# Side-chain swaps in a minibinder against an endonuclease VII domain-containing protein

The target, an endonuclease VII domain-containing protein from Mycobacteriales, or possibly one domain of it: MKNYGLTAEDYWKLYEHQRKINEANGLPGVCAICGKGKGLKKNLAVDHDHKTGYVRGLLETCCNRNVLGHLGDSIEALERAIEYLKNPPAFDVIGKVVAPIESGQGLDIRPETKEET

The starting design, a minibinder of 78 residues: GPEEEKEARLAAVKKLAAEILKEAGEKEMSEEELKKRLPKLLMKHAKSMDEFMNYMPVVRDMMDDFLKKEKAKRAAAQ

Co-folded model of the target and the binder:
Amino acid sequence: MKNYGLTAEDYWKLYEHQRKINEANGLPGVCAICGKGKGLKKNLAVDHDHKTGYVRGLLETCCNRNVLGHLGDSIEALERAIEYLKNPPAFDVIGKVVAPIESGQGLDIRPETKEET
Amino acid sequence: GPEEEKEARLAAVKKLAAEILKEAGEKEMSEEELKKRLPKLLMKHAKSMDEFMNYMPVVRDMMDDFLKKEKAKRAAAQ
């Protein structure tokens, strides 16, 4: 996407607006999703709605590609992700089980024989 | 080379922004006016929107520092 559809003044205003919101929420950057990144080393992505073409905001590349892009820009998919975090299926099926922190003991899921050395 | 030219353009942008900020201190330019003038300066100097987006955080930091100093000066001069 080479044409961003923004004037320089529009970009400045959007950057400032997002930074102000993040600052009010205690976040250090500009990205409208994760609250990180200032565009100093790598420019923020200018995100747009794929159906309408409207510019929506400035995002870190990972939030643009790996969150929105991966989930197909789908509000429904994001709502399912929110519901998942609120009501993890594991809690319903196996209760609250604490996963191993150290890789040396392996995951409790598969106690396999590859620990031989 | 290209990196030297890029550094020279950033240095020129910083110099021009500093001149606007000096004028702002001498003529009591509002924050709103700065937010209109600095983007226009950057756009005239940047060769692309990508260059503008790269330079803008630097210039914004310069503007923020200036405004902080002006607020301190006003408080001290009451």
């Amino acid at each position: 996407m080479k044409n961003y559809g923004l004037t320089a003044e529009d970009y400045w205003k959007l950057y400032e607006h997002q930074r102000k919101i993040n600052e009010a929420n205690g976040l250090p950057g500009v990205c409208a999703i994760c609250g990180k990144g200032k565009g100093l080393k790598k420019n923020l992505a200018v995100d747009h709605d794929h159906k309408t073409g409207y510019v929506r905001g400035l995002l870190e590349t990972c939030c643009n590609r790996n969150v929105l892009g991966h989930l197909g820009d789908s509000i429904e998919a994001l709502e399912r992700a929110i519901e998942y975090l609120k009501n993890p299926p594991a809690f319903d099926v196996i209760g609250k089980v604490v996963a191993p922190i150290e890789s040396g003991q392996g995951l409790d899921i598969r106690p396999e024989t590859k620990e031989e050395t | 080379g290209p990196e030297e030219e890029k550094e020279a353009r950033l240095a020129a942008v910083k110099k021009l922004a500093a001149e606007i900020l000096k004028e702002a201190g001498e003529k009591e330019m509002s924050e709103e006016e700065l937010k209109k003038r600095l983007p226009k300066l950057l756009m005239k100097h940047a060769k692309s929107m990508d260059e503008f987006m790269n330079y803008m955080p630097v210039v914004r930091d310069m503007m923020d520092d200036f405004l902080k100093k002006e607020k301190a000066k006003r408080a001290a001069a009451q």

Let's begin with the site. A target helix presented Ala8, Tyr11, Trp12 and Tyr15 as a largely aromatic surface, bordered by charged residues such as Glu9, Glu16 and Arg19. Nearby target loops supplied Tyr4 and the stretch from Lys38 to Leu44. The binder faced this site with its second and third helices. Every structure and binding effect described here was computed, and none was measured.

Each mutant carried a single swap and was compared with the baseline, meaning the best design up to that point.

## 1. Arg60Met

Binder Arg60, on helix 3, lay against target Trp12 and formed a salt bridge with Glu16, but it also sat near the target's positive Arg19. With methionine there, the mutant was predicted to bind more tightly and became the baseline.

Met60 touched target Trp12, Tyr15, Glu16 and Arg19. Broader packing and relief from charge repulsion probably outweighed both the lost salt bridge and a new approach of binder Glu31 to target Glu16.

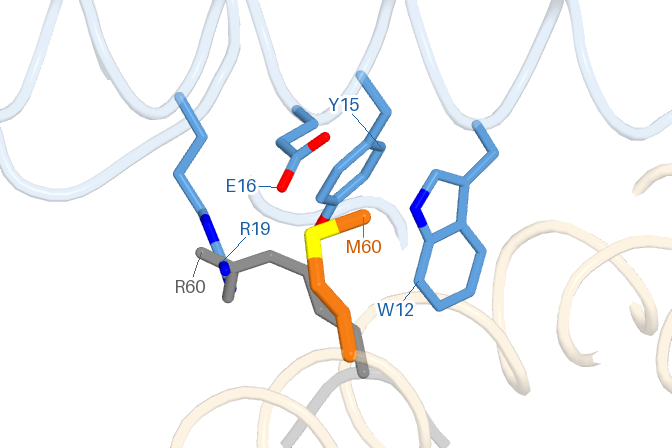
Arg60Met, with the old side chain in gray, the new one in orange, and target Trp12, Tyr15, Glu16 and Arg19 in blue. Only one of the repeated predictions is pictured each time, with dashes for its possible hydrogen bonds; the text goes by what most predictions agree on, which may be fewer bonds.

## 2. Ser48Tyr

Ser48, in a binder loop, only grazed target Met1. Swapping it for tyrosine left the ranking about the same, and serine stayed.

The ring found no lasting partner, so its extra surface apparently went unused. Elsewhere, binder Glu31 moved away from target Glu16 while binder Leu38 lost touch with Trp12, changes that may have offset each other.

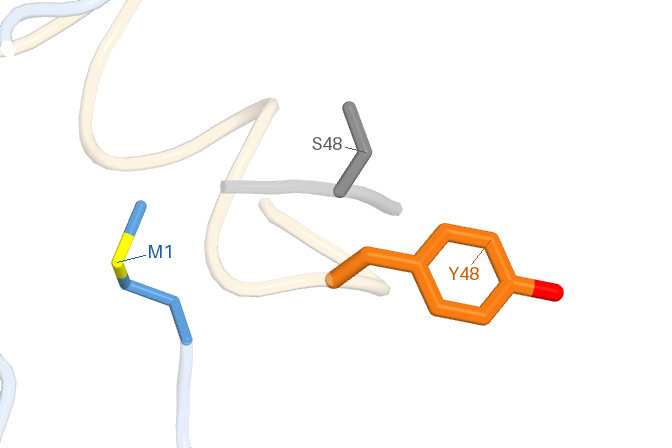
Ser48Tyr beside target Met1.

## 3. Pro57Glu

Back on helix 3, binder Pro57 rested against target Tyr15 and Leu40. A glutamate in its place ranked far worse and was dropped.

Notice that Glu57 was well connected: it hydrogen-bonded to target Tyr11 and the Leu44 backbone, and touched Tyr15, Gly39 and Asn43. However, binder Leu38 came away from target Trp12, and binder Phe52 from Tyr11. The new bonds probably could not repay the lost packing and the cost of taking a charge partly out of water.

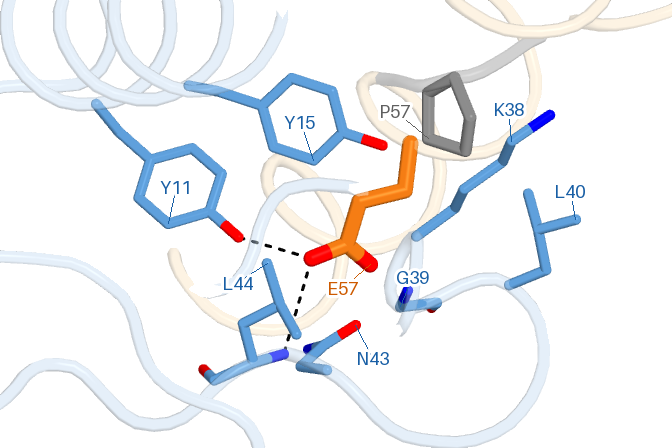
Pro57Glu among target Tyr11, Tyr15, Gly39, Leu40, Asn43 and Leu44.

## 4. Met56Arg

Next door, binder Met56 nestled among target Tyr11, Trp12 and Tyr15. The swap to arginine was expected to hurt badly, so the baseline kept methionine.

This mutant could not be placed reliably on the target, leaving no new contacts to interpret. A long, charged side chain was plausibly hard to accommodate among those rings.

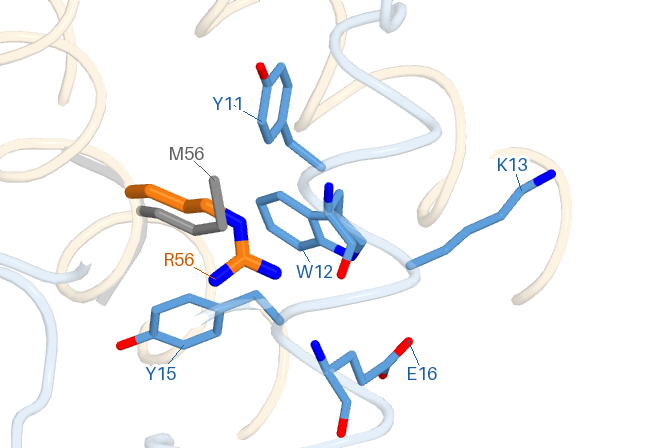
Met56Arg laid onto the baseline's pose, with target Tyr11, Trp12, Lys13, Tyr15 and Glu16.

## 5. Met56Phe

What about meeting those same target rings with another ring? Phenylalanine replaced binder Met56, and the mutant was predicted to bind far more weakly. It was set aside.

Again, no trustworthy arrangement of the complex emerged. Being hydrophobic was evidently not enough, and a broad, rigid ring may not have fitted where flexible methionine could.

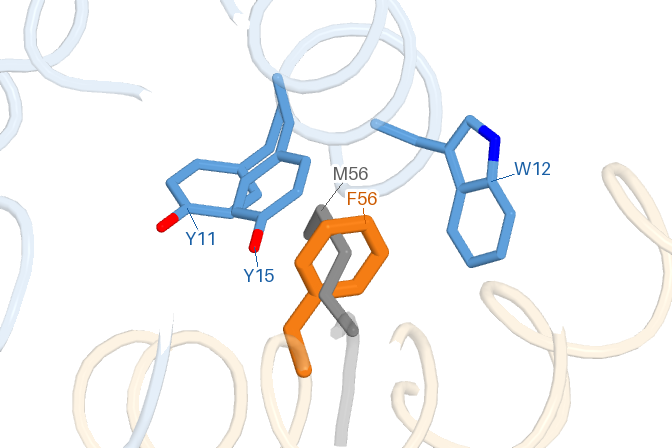
Met56Phe with target Tyr11, Trp12 and Tyr15.

## 6. Met56Asp

Aspartate offered a short, negative alternative to binder Met56 against target Tyr11, Trp12 and Tyr15. This mutant ranked far worse, and the baseline held.

Its position on the target was also uncertain. Bulk was an unlikely culprit here, and the penalty for burying a carboxylate against an aromatic surface seemed the more reasonable explanation.

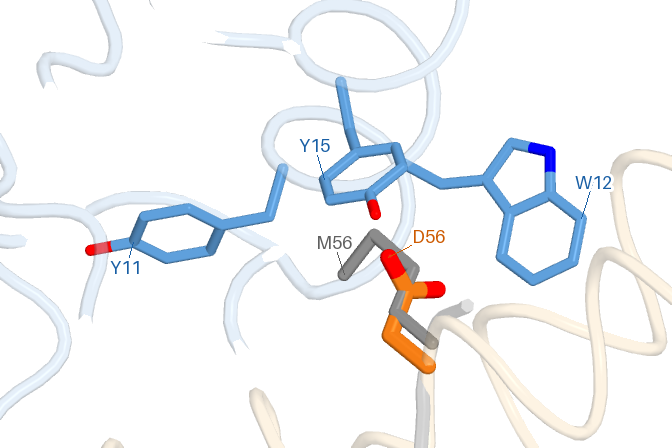
Met56Asp laid onto the baseline's pose, with target Tyr11, Trp12 and Tyr15.

## 7. Pro57Gly

Here glycine removed the ring with which binder Pro57 touched target Tyr15 and Leu40. Predicted binding was essentially unchanged, and proline was retained.

Gly57 merely brushed target Tyr15, Lys38 and Leu40. That suggested proline's packing was dispensable, and that the position tolerated an absent side chain much more readily than a long, charged one.

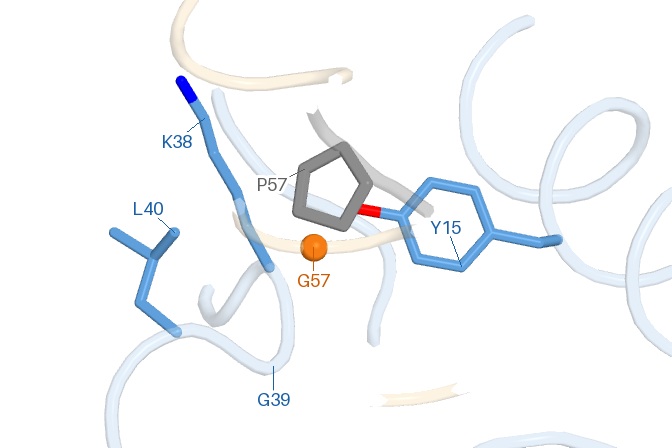
Pro57Gly near target Tyr15, Lys38, Gly39 and Leu40.

## 8. Met43Phe

Over on helix 2, binder Met43 leaned on target Met1 and Ala8. Phenylalanine ranked about level with it and was not adopted.

Phe43 touched the same target residues. In this baseline, one hydrophobic side chain seemed able to stand in for the other without adding anything.

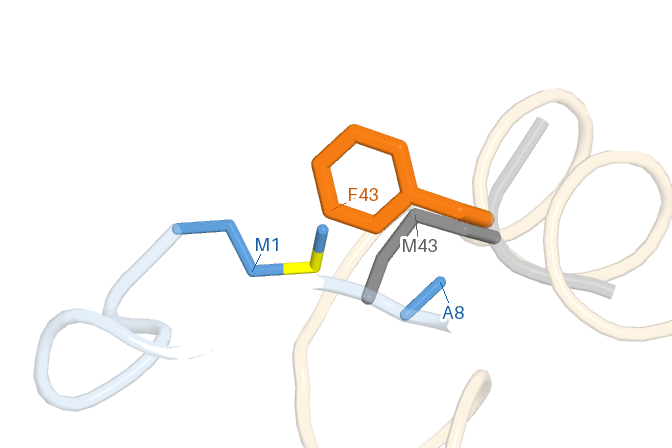
Met43Phe with target Met1 and Ala8.

## 9. Pro57Met

This swap gave binder position 57, where proline met target Tyr15 and Leu40, a long but uncharged side chain. The mutant was predicted to bind more weakly, so proline remained.

Met57 kept those partners and reached target Lys42 and Asn43, while binder Asn54 gained a backbone hydrogen bond with Asn43. Those gains did not explain the result. Taken with glycine and glutamate, it pointed to a preference for a compact residue beside the target loop.

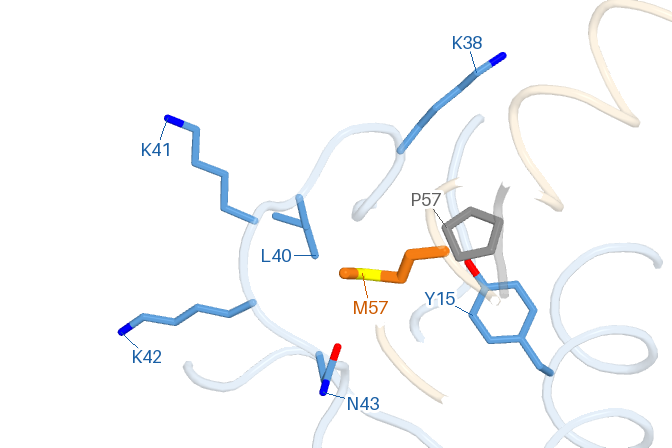
Pro57Met beside target Tyr15, Lys38, Leu40, Lys41, Lys42 and Asn43.

## 10. Lys36Arg

Binder Lys36, on helix 2, made only glancing contact with target Glu9. Arginine preserved the positive charge. The swap was expected to hurt and was not kept.

Arg36 made no persistent contact with the target. So little changed at the interface that the contacts offered no clear reason for the decline.

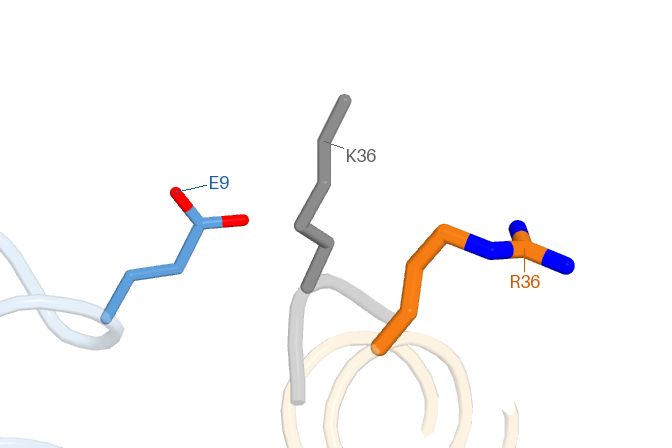
Lys36Arg near target Glu9.

## 11. Met60His

Binder Met60 spanned target Trp12, Tyr15, Glu16 and Arg19. With histidine in its place, the mutant ranked better and took over as the baseline.

His60 lay against Trp12 and Tyr15. A compact, mostly neutral ring may have suited those aromatic neighbors while still avoiding arginine's repulsion. Other changes could have contributed: binder Asn54 gained a backbone hydrogen bond with target Asn43, and binder Lys68 formed a salt bridge with target Glu23, although it also approached Arg19.

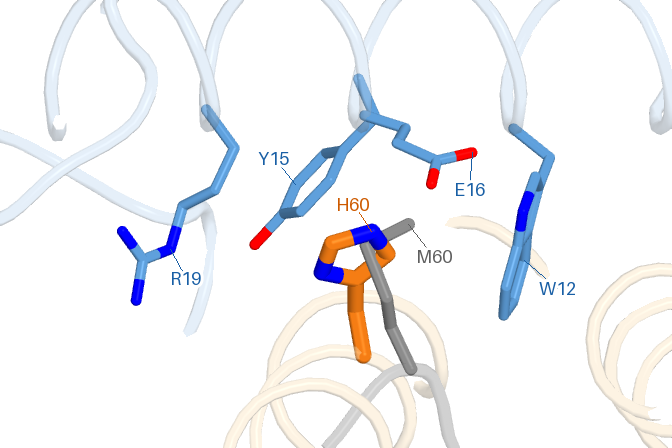
Met60His with target Trp12, Tyr15, Glu16 and Arg19.

## 12. Pro39Leu

On helix 2, binder Pro39 sat against target Trp12. A swap to leucine made no appreciable difference to the ranking, and the baseline stood.

Leu39 kept Trp12 and added target Glu9. Other contacts were reshuffled: binder Lys35 reached Trp12 as Leu38 left it, for example, and binder Asp50 lost its backbone hydrogen bond with target Asn43. Gains and losses probably balanced.

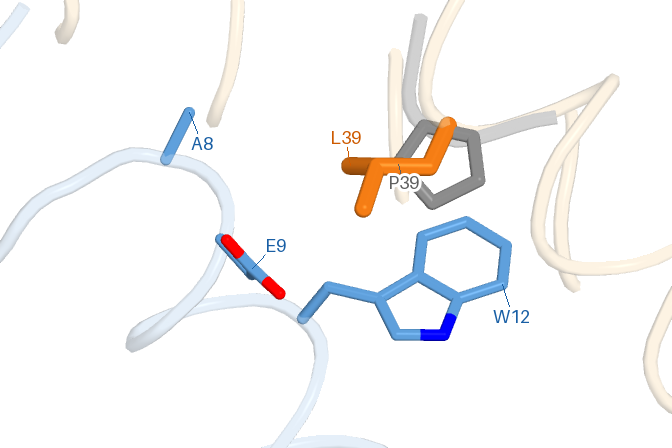
Pro39Leu beside target Ala8, Glu9 and Trp12.

## 13. Met63Arg

Binder Met63, on helix 3, also touched target Trp12. When it became arginine, the design was predicted to bind more weakly, and the swap was discarded.

Arg63 gave up Trp12 for a salt bridge with target Glu16, while binder Lys35 lost its packing against that glutamate. As at position 60, pairing an arginine with Glu16 appeared less valuable than having an uncharged side chain against the aromatic surface.

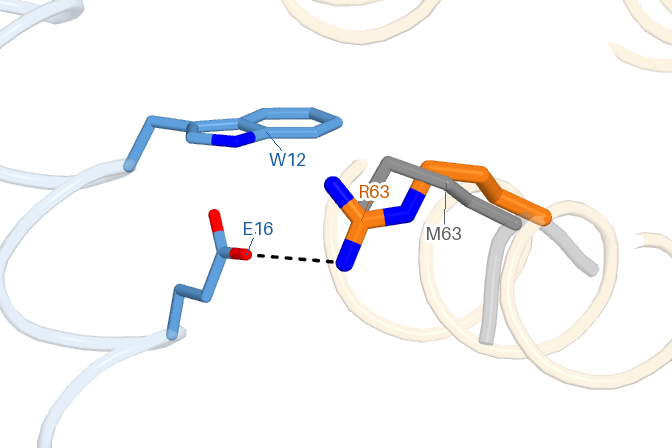
Met63Arg with target Trp12 and Glu16.

## 14. Phe52Ile

The ring of binder Phe52, on helix 3, reached target Met1, Ala8 and Tyr11. Isoleucine, also hydrophobic but smaller and branched, ranked worse. Phenylalanine stayed.

Ile52 retained only Ala8, and binder Met49 lost contact with target Met1 and Ala8. The ring probably provided the reach to Tyr11 and helped to seat its neighbor as well.

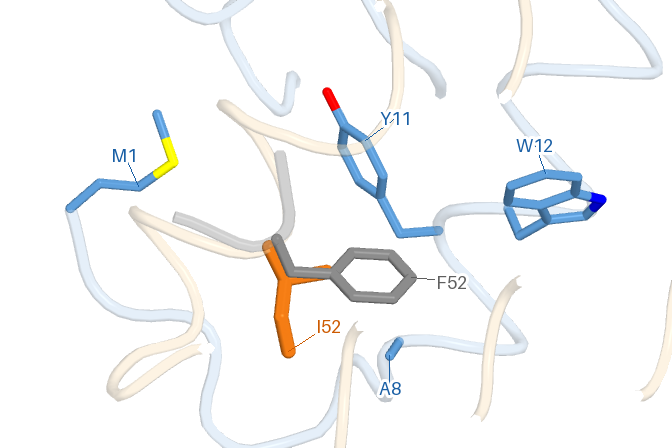
Phe52Ile among target Met1, Ala8, Tyr11 and Trp12.

## 15. Met56Thr

Binder Met56 still lay among target Tyr11, Trp12 and Tyr15, and this time it was exchanged for threonine. The swap was expected to help, and it joined His60 in the new baseline.

Thr56 touched the same rings. Binder Pro57 regained target Tyr15, binder Asp50 settled against Tyr4, and binder Glu31 drew away from the like-charged Glu16. A small, uncharged residue may have let the helix sit more snugly, a reading consistent with the poor showing of arginine, phenylalanine and aspartate.

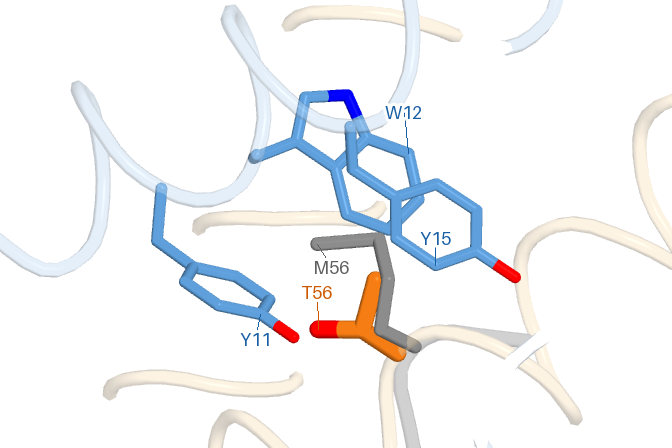
Met56Thr with target Tyr11, Trp12 and Tyr15.

## 16. Met43Phe

In the baseline carrying Thr56 and His60, binder Met43 touched target Ala8 and Glu9. Phenylalanine was tried again, and now it ranked far worse, so methionine was kept.

Phe43 contacted target Met1 and Ala8 but not Glu9. Binder Asp50 also lost its packing against target Tyr4, as did binder Asp61 against Lys38. Recall that this swap had been neutral before. The intervening swaps may have left less room for a rigid ring, though neither could be singled out.

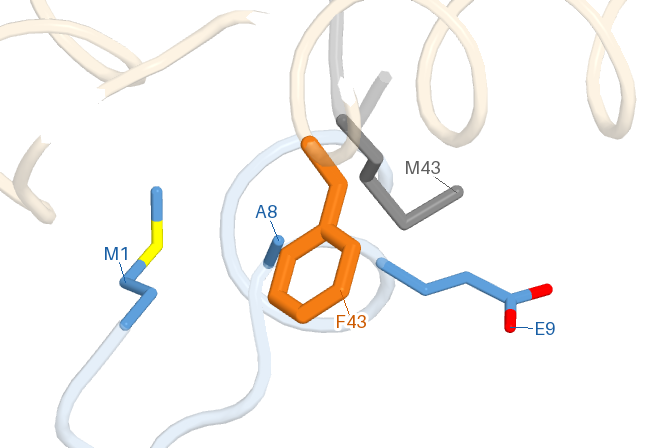
Met43Phe beside target Met1, Ala8 and Glu9.

## 17. Phe52Leu

Binder Phe52 now contacted target Ala8, Tyr11 and Trp12. Leucine, which branches farther from the backbone than isoleucine, took its place. The mutant was predicted to bind much more weakly and was not carried forward.

Leu52 held only Ala8, and binder Met49 came away from target Tyr4, Ala8 and Tyr11. Gains elsewhere, including a salt bridge from binder Asp61 to target Arg19, apparently could not compensate. Both aliphatic swaps thus suggested that the ring supported this end of the interface.

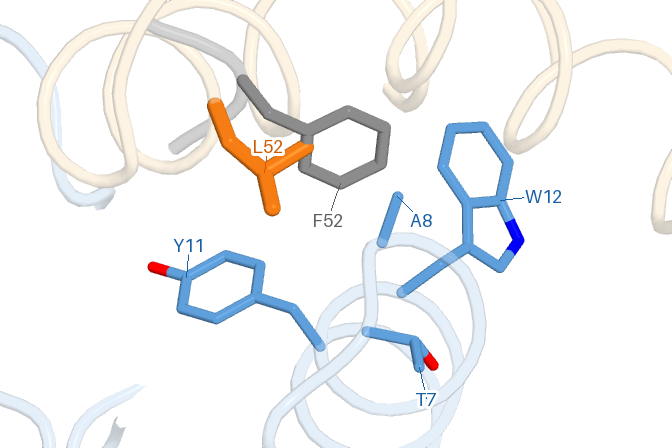
Phe52Leu with target Thr7, Ala8, Tyr11 and Trp12.

## The final design

The best of the series was mutant 15. It differed from the start by Met56Thr and Arg60His, ranked far better than that design, and had a confidently predicted interface.

Its sequence: GPEEEKEARLAAVKKLAAEILKEAGEKEMSEEELKKRLPKLLMKHAKSMDEFMNYTPVVHDMMDDFLKKEKAKRAAAQ

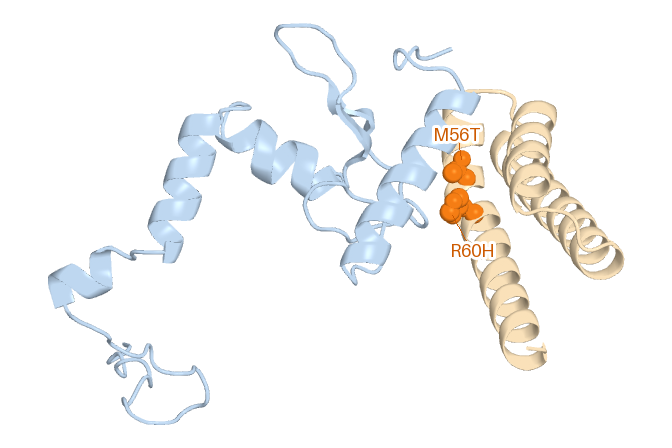
The whole final complex, with the target in pale blue, the binder in pale orange, and the side chains that differ from the start as orange spheres.

## What this target wanted from a binder

So what did the predictions favor? Above all, they favored uncharged side chains of suitable size over target Tyr11, Trp12 and Tyr15. On binder helix 3, that meant an aromatic ring at 52, a small neutral residue such as threonine at 56, a compact one at 57, and methionine over arginine at 63. At 60, histidine ranked above methionine, and methionine above arginine.

Around that core, binder Leu38, Pro39 and Leu42 helped enclose target Trp12, while binder Met43 and Met49 covered Ala8, with flexible methionine the safer choice at 43. Binder Met53 lay across target Tyr4, Tyr11 and Asn43. Polar contacts lined the rim: binder Asp50 and Asn54 made backbone hydrogen bonds with target Asn43, Asp50 also bonded to Tyr4, and binder Lys35 and Asp61 paired with target Glu16 and Lys38, respectively. Most of these supporting positions were never varied, so their roles rested on the modelled structure alone.

The predictions disfavored charge or a bulky ring at binder position 56, long side chains at 57, loss of the ring at 52, and trading packing on the aromatic surface for a salt bridge. Extra contacts did not guarantee a better ranking, and a swap tolerated in one baseline could be costly in another.